# Nanobody substitutions against an acyl carrier protein

The target was an acyl carrier protein from Actinomycetes.

Target sequence: MARTDDIKKYLIEQFLLETTVEDLADDYDLLANGVVDSLGLLTLVSWLETEYRLDIDALDIAPENFRTVAAIDAFLKQADAVADGTR

Starting nanobody, numbered sequentially: QWQLVESGGGLVQAGGSLRLSCTASGRTFSRSHMGWYRQTAGNEREWVAFILSQGSAFYADSVKGRFTISRDNAKNTVYLQMNSLKPEDTAVYYCARLVFDSGTRELYLYWGQGTPVTVSS

The two are predicted to dock like this:
Amino acid sequence: MARTDDIKKYLIEQFLLETTVEDLADDYDLLANGVVDSLGLLTLVSWLETEYRLDIDALDIAPENFRTVAAIDAFLKQADAVADGTR
Amino acid sequence: QWQLVESGGGLVQAGGSLRLSCTASGRTFSRSHMGWYRQTAGNEREWVAFILSQGSAFYADSVKGRFTISRDNAKNTVYLQMNSLKPEDTAVYYCARLVFDSGTRELYLYWGQGTPVTVSS
């Protein structure tokens, strides 16, 4: 998925990860492994909001949404479904 | 111009509770993400909690279950309810407005003056 690759590129660049898009597993725990710290979490949420034009007023948002690349992708798919239903 | 005024700090015994308030002046409060940070004499600034403009809250592990952040957009106010306080919670607590600049991809923090909290053992 191109969106998953874009998310991984962002994470690698923003959080200075020593890995590649190909090698970063979709289930790697970004929170537990300390990749995304306190400011990092809000920065990530804000980037997703801006990059994908999320209407966060319509979304349920919790830390679990950002634990892994797979969780982030699932969160964005949920946001797409809400946007389709409210338009 | 944004101004943030914290209040509610003071001296409390371990196990006690305090409620901090932060009143903002500014026309975009309801669209702002807000947070609380604290700084100890050891000089390490520490994130405590964030609240998004729509009300979703995030907490540092060290305060999860004990602290609750909330907002009242009608009063331009953010609260931090602190329960089961410990001596290690002793710090100056700062309210922060958080602004993400999509052009630079940077998060900017605008601080209040701080309110001191001392938790005695």

Every structure and effect described here was computed by a predictive model rather than measured.

## The CDR2 surface

Looking at the first mutant, F50W, the predicted binding verdict was neutral. In the binder's CDR2, F50 had rested against target L42. The larger tryptophan kept that contact, reached L41 and donated a hydrogen bond to the backbone of S38, which phenylalanine cannot do. These additions brought no clear benefit, and the starting design remained the parent.

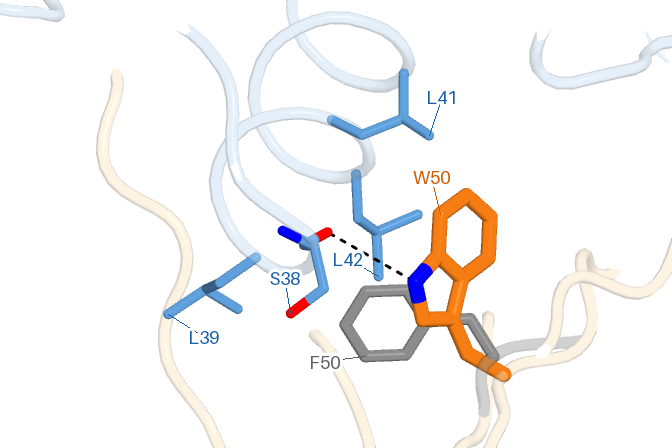
F50W beside target S38, L39, L41 and L42, with the old side chain gray, the new one orange and target residues blue. The close-ups each come from a single predicted structure, whose polar contacts are dashed; some don't hold up in repeat predictions, and the text doesn't count them.

Following L52S, the complex was predicted to be less stable. Binder L52 had lain against target V45 and I61, whereas the serine mutant could not be placed reliably on the target. A small polar side chain probably covered these hydrophobic residues poorly. Leucine stayed.

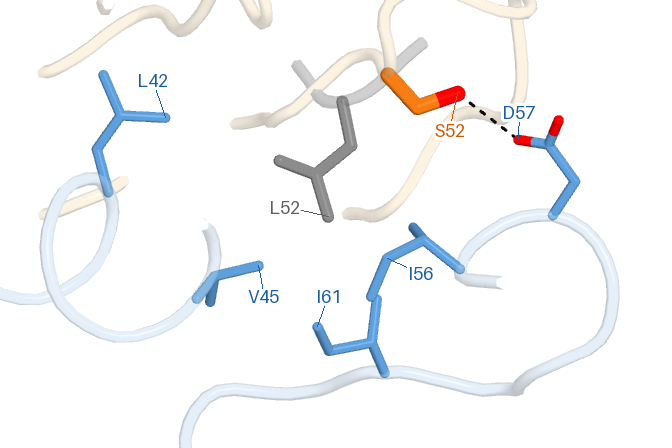
L52S with target L42, V45, I56, D57 and I61.

The F50W/F58W mutant was expected to bind better and became the parent. Binder F58 had touched target L41, I61, A62 and P63, and W58 extended that footprint to L42 and F66. W50 hydrogen-bonded to the target's S38 backbone and contacted S38 and L39 as well as L42. Elsewhere, binder L52 traded target V45 for L42, binder R105 met target Y10, and binder S102 left target T50.

A broad indole ring plausibly suited this hydrophobic patch. Since F50W alone had been neutral, F58W appeared to matter, although it may have depended on its partner.

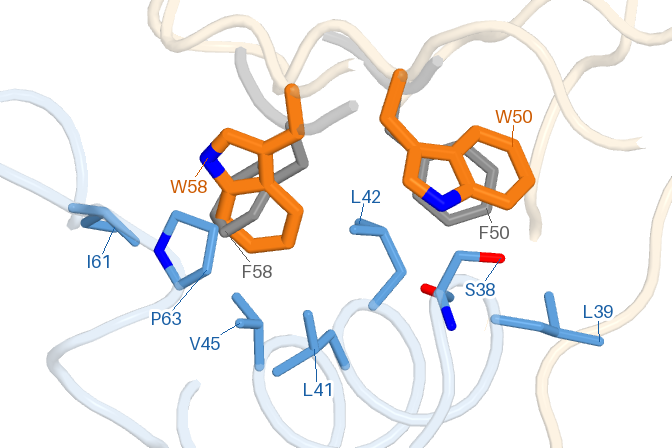
F50W/F58W with target S38, L39, L41, L42, V45, I61 and P63.

## The CDR1 edge

No effect on affinity was expected from R31K. Binder R31 had only grazed target D57, while lysine formed a salt bridge with it. Ion pairs at the edge of an interface compete with water, which may explain the lack of gain. The substitution was not kept.

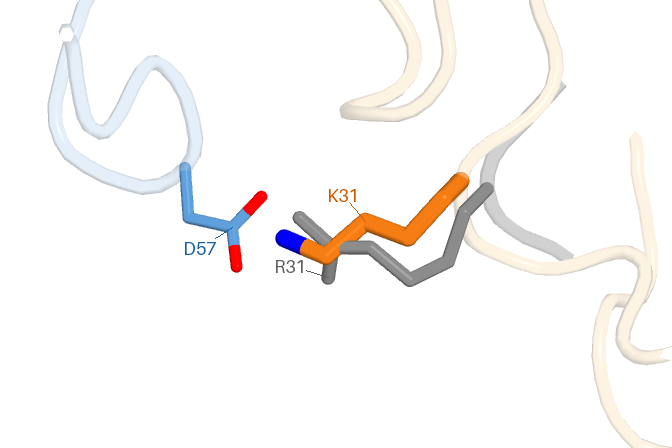
R31K next to target D57.

## CDR3 and the target helices

According to the model, L107V likely enhanced binding, and it was carried forward. In the parent, binder L107 touched target L39, L42 and T43; valine retained only T43. Binder S102 regained target T50, while binder R105 lost target Y10. The shorter hydrophobic side chain may have let CDR3 sit more comfortably against the helix, despite covering less of it.

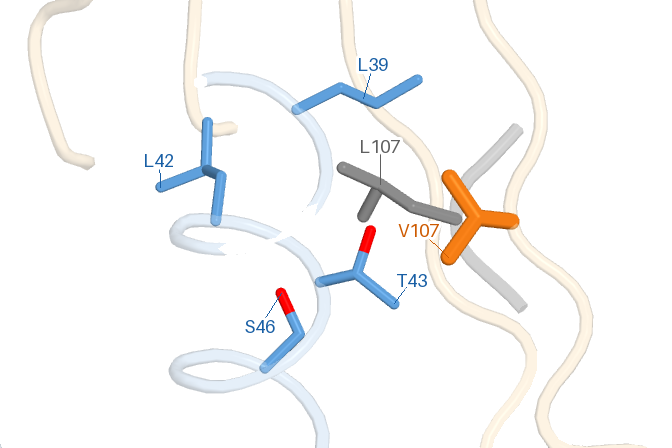
L107V with target L39, L42, T43 and S46.

For L98A, the computed verdict on binding was favorable, making this mutant the parent. Both leucine and alanine contacted target L42 from the base of CDR3, so the differences lay elsewhere. Binder R105 returned to target Y10 with a backbone hydrogen bond, and binder W58 exchanged target L42 for V45. Binder W50 and S102 lost target L39 and T50, respectively. Removing bulk perhaps allowed the surrounding residues to settle better.

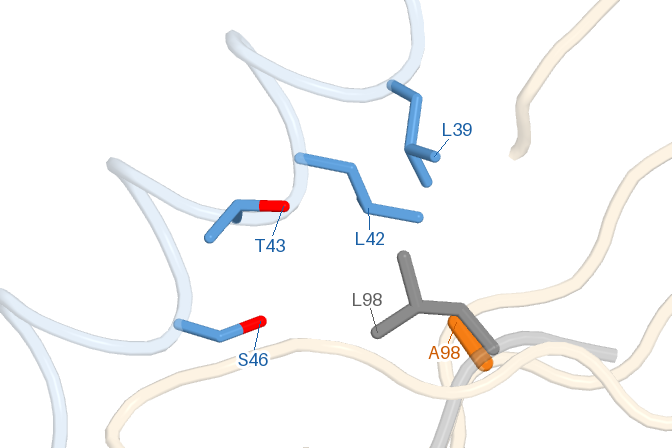
L98A with target L39, L42, T43 and S46.

After E106R, the modelled complex was more stable, and the arginine was retained. Old and new side chains alike only brushed target Q14 and T43, so direct contacts did not explain the gain. One possibility was that replacing a negative charge with a positive one suited a target that is acidic overall.

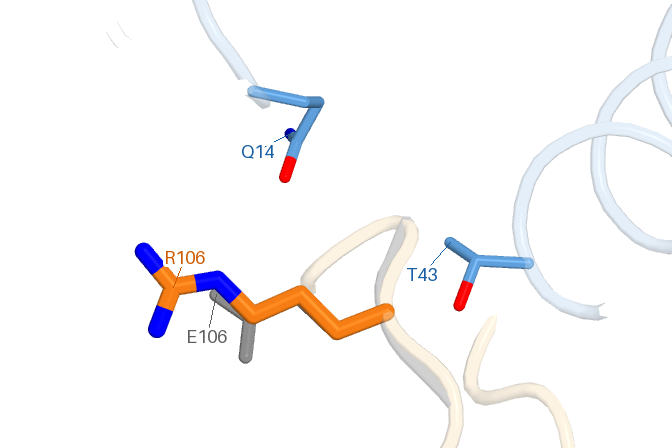
E106R near target Q14 and T43.

The R105K mutant showed neither gain nor loss in predicted binding. Binder R105 had leaned on target Y10 and W47, with a backbone hydrogen bond to Y10 and a salt bridge to E13. Lysine preserved everything except the salt bridge, suggesting that this ion pair contributed little. The parent kept its arginine.

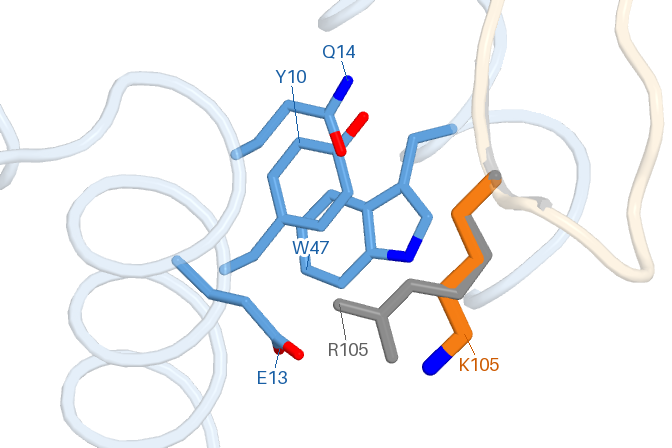
R105K with target Y10, E13, Q14 and W47.

## Across the target's helices and loop

The expected effect of Q54D/V107P on affinity was strongly detrimental. In CDR2, Q54 had contacted target loop residues I56 and D57 and hydrogen-bonded to the L59 backbone. In CDR3, V107 by then touched target L39 and T43. The mutant gave no dependable binding geometry and was dropped. Aspartate might have repelled target D57, and proline might have distorted CDR3, but their effects could not be separated.

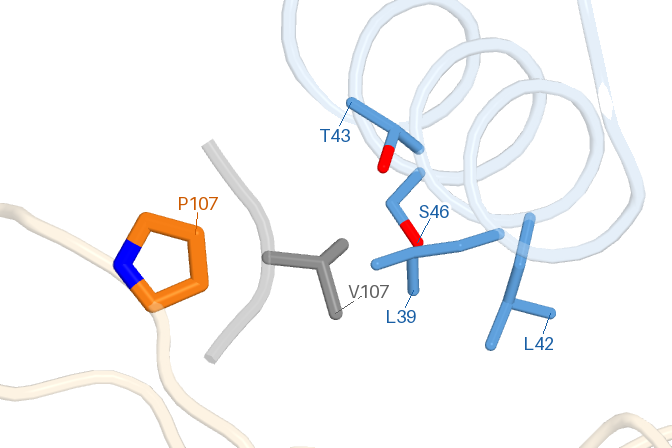
V107P, from Q54D/V107P laid onto the parent's pose, with target L39, L42, T43 and S46.

The model indicated that S102A/L109V likely diminished binding greatly, and neither CDR3 substitution was kept. Binder S102 had skimmed target T50, whereas alanine made no consistent contact. V109, like L109, touched target L39.

The whole binder shifted, however. Its H33 reached target S46, and its Y37 engaged target L39 and the S38 backbone. Meanwhile, binder W50, Q54 and S56 lost their hydrogen bonds to the target backbone at S38, L59 and I61. Losing these anchors may have caused the decline, though neither substitution could be singled out.

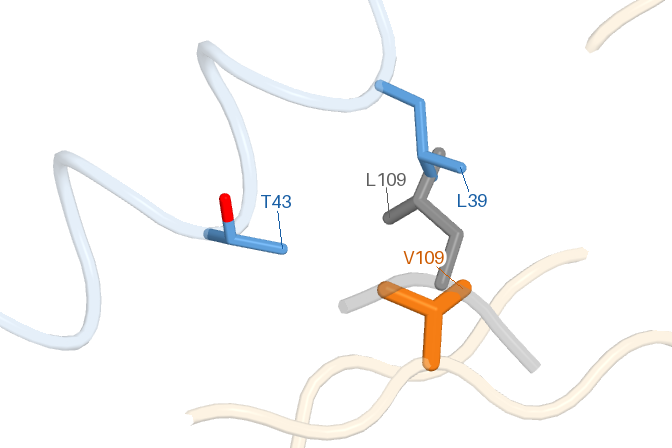
L109V with target L39 and T43, the parent laid onto the pose of S102A/L109V.

Looking at L52Y, the predicted verdict was strongly unfavorable, so leucine stayed. Binder L52 had contacted target I61, and tyrosine added L42 and V45. Binder Q54 and V107 also gained target I61 and L42, respectively. However, binder W58 lost its contacts with target V45 and I61, including a hydrogen bond to the I61 backbone. The bulky ring seemed to compete with W58 for the same surface.

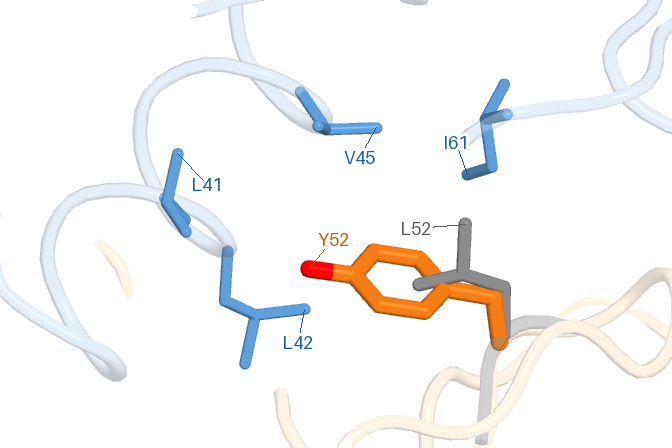
L52Y with target L41, L42, V45 and I61.

Following V107Y, the computed complex was far less stable, and valine remained. Tyrosine kept valine's contacts with target L39 and T43, adding L42 and a backbone hydrogen bond to T43. Across the interface, though, binder Q54 lost target D57, and both Q54 and S56 lost their hydrogen bonds to the target loop. Extra bulk in CDR3 may have levered CDR2 away, consistent with valine's earlier advantage over leucine.

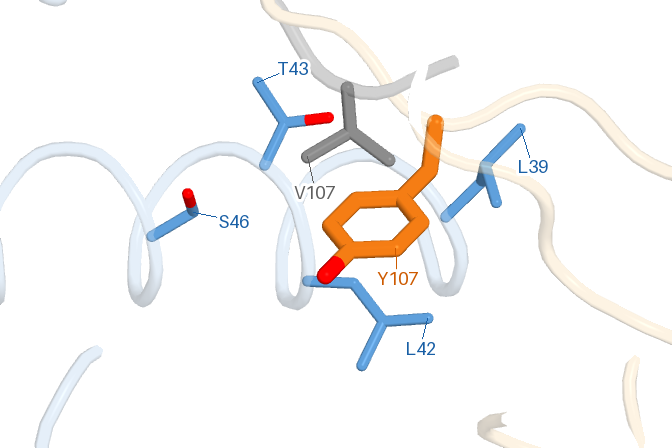
V107Y with target L39, L42, T43 and S46.

The H33R/W58K mutant was predicted to bind far worse and was discarded. In CDR1, H33 had touched target L42 and hydrogen-bonded to E49. Binder W58 had covered target L41, V45, I61, A62, P63 and F66. No trustworthy arrangement emerged for the mutant. Flexible, charged side chains probably matched this largely nonpolar surface poorly, but the pair did not reveal what each substitution cost.

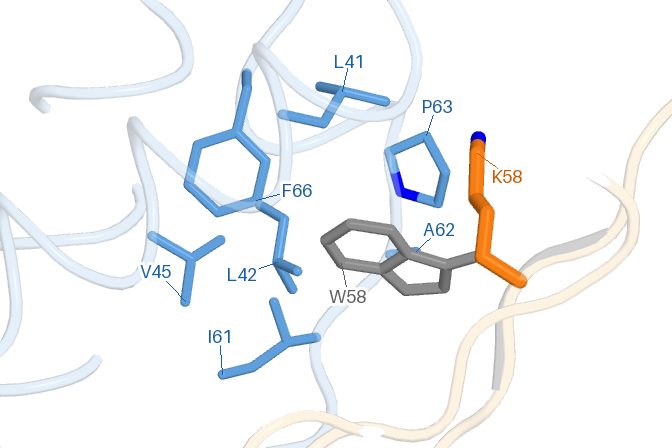
W58K, from H33R/W58K laid onto the parent's pose, with target L41, V45, I61, P63 and F66.

The modelled effect of Q54K on affinity was severely detrimental, and glutamine stayed. Lysine still touched target I56 and D57 and formed a salt bridge with D57, but lacked glutamine's hydrogen bond to the L59 backbone. Binder S56 also lost its hydrogen bond and packing with target I61, and binder W58 lost target F66. The charge pair apparently could not replace a close fit to the loop's backbone.

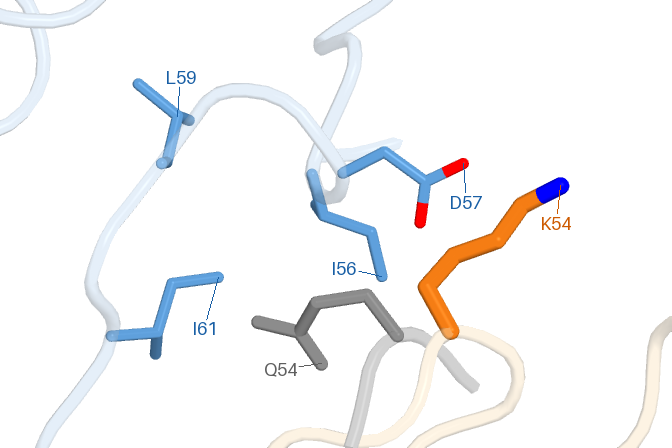
Q54K with target I56, D57, L59 and I61.

## The binder's aromatic contacts

By the model's account, F100Y likely had no effect on binding. Either ring at this CDR3 position lay against target S46, W47 and T50. Binder T104 and V107 gained backbone hydrogen bonds to target Q14 and T43, respectively, without evident benefit. The shared aromatic ring seemed sufficient, and the parent kept phenylalanine.

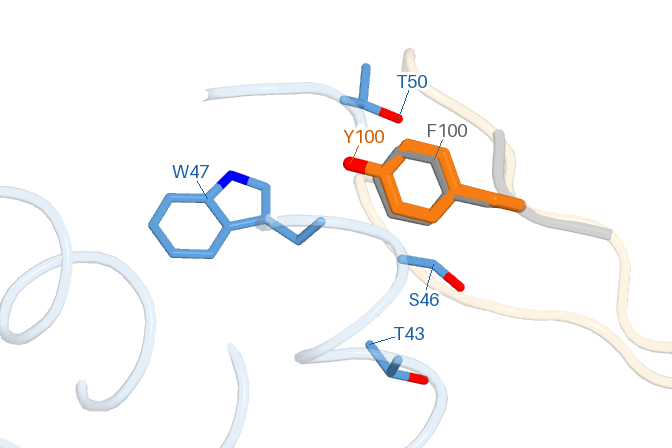
F100Y with target T43, S46, W47 and T50.

For W58K alone, the predicted binding verdict was strongly unfavorable, leaving the parent unchanged. Tryptophan had spanned the target's hydrophobic patch and hydrogen-bonded to its I61 backbone; with lysine, the binder found no convincing placement. This substitution was therefore damaging without H33R, presumably because a slender, charged side chain could not replace the broad ring. The effect of H33R alone remained unknown.

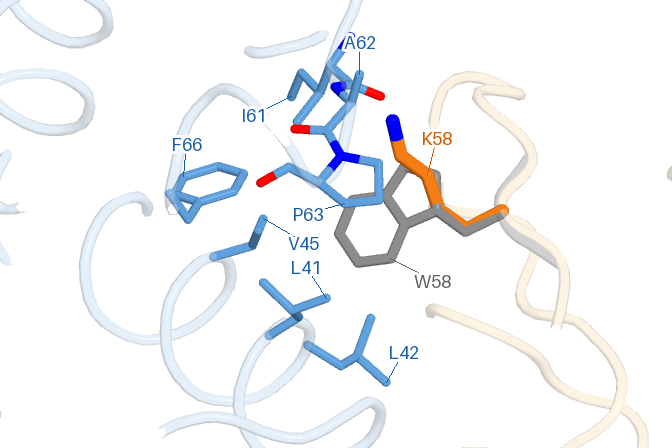
W58K laid onto the parent's pose, with target L41, L42, V45, I61, A62, P63 and F66.

## The whole interface

The best design carried F50W/F58W/L98A/E106R/L107V. It had a confidently modelled interface and was predicted to bind far better than the start.

Final sequence: QWQLVESGGGLVQAGGSLRLSCTASGRTFSRSHMGWYRQTAGNEREWVAWILSQGSAWYADSVKGRFTISRDNAKNTVYLQMNSLKPEDTAVYYCARAVFDSGTRRVYLYWGQGTPVTVSS

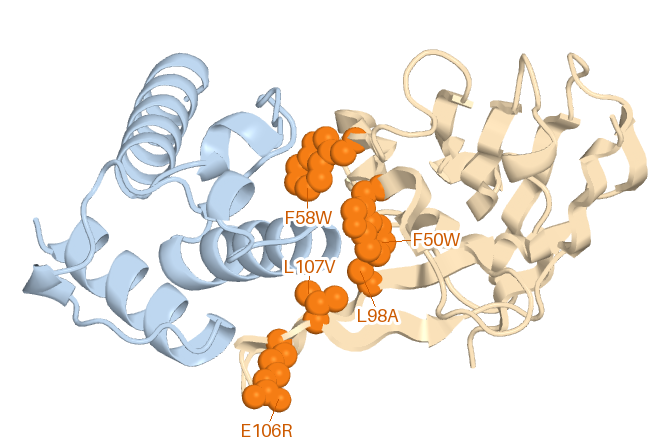
The final complex, with the target pale blue, the binder pale orange and side chains that differ from the start as orange spheres.

In CDR2, the predictions favored tryptophan at binder position 58, alongside W50, to cover the hydrophobic surface around target L41, L42, I61 and F66. Beside them, position 52 suited a medium-sized hydrophobic residue, with leucine outperforming both serine and tyrosine. The neutral, polar Q54 and S56 supplied hydrogen bonds to the target loop's backbone.

In CDR3, they favored compact side chains, A98 and V107, against the helix bearing target L42 and T43, and arginine over glutamate at position 106. Either phenylalanine or tyrosine served at binder position 100, and either arginine or lysine at 105. Binder H33, W47 and L109 also met the target, but none was varied alone.

The changes to avoid were lysine at binder position 54 or 58, tyrosine at 52 or 107, and the pairs Q54D/V107P and S102A/L109V. Added contacts or salt bridges did not rescue predicted binding when CDR2 lost its hydrogen bonds to the target backbone.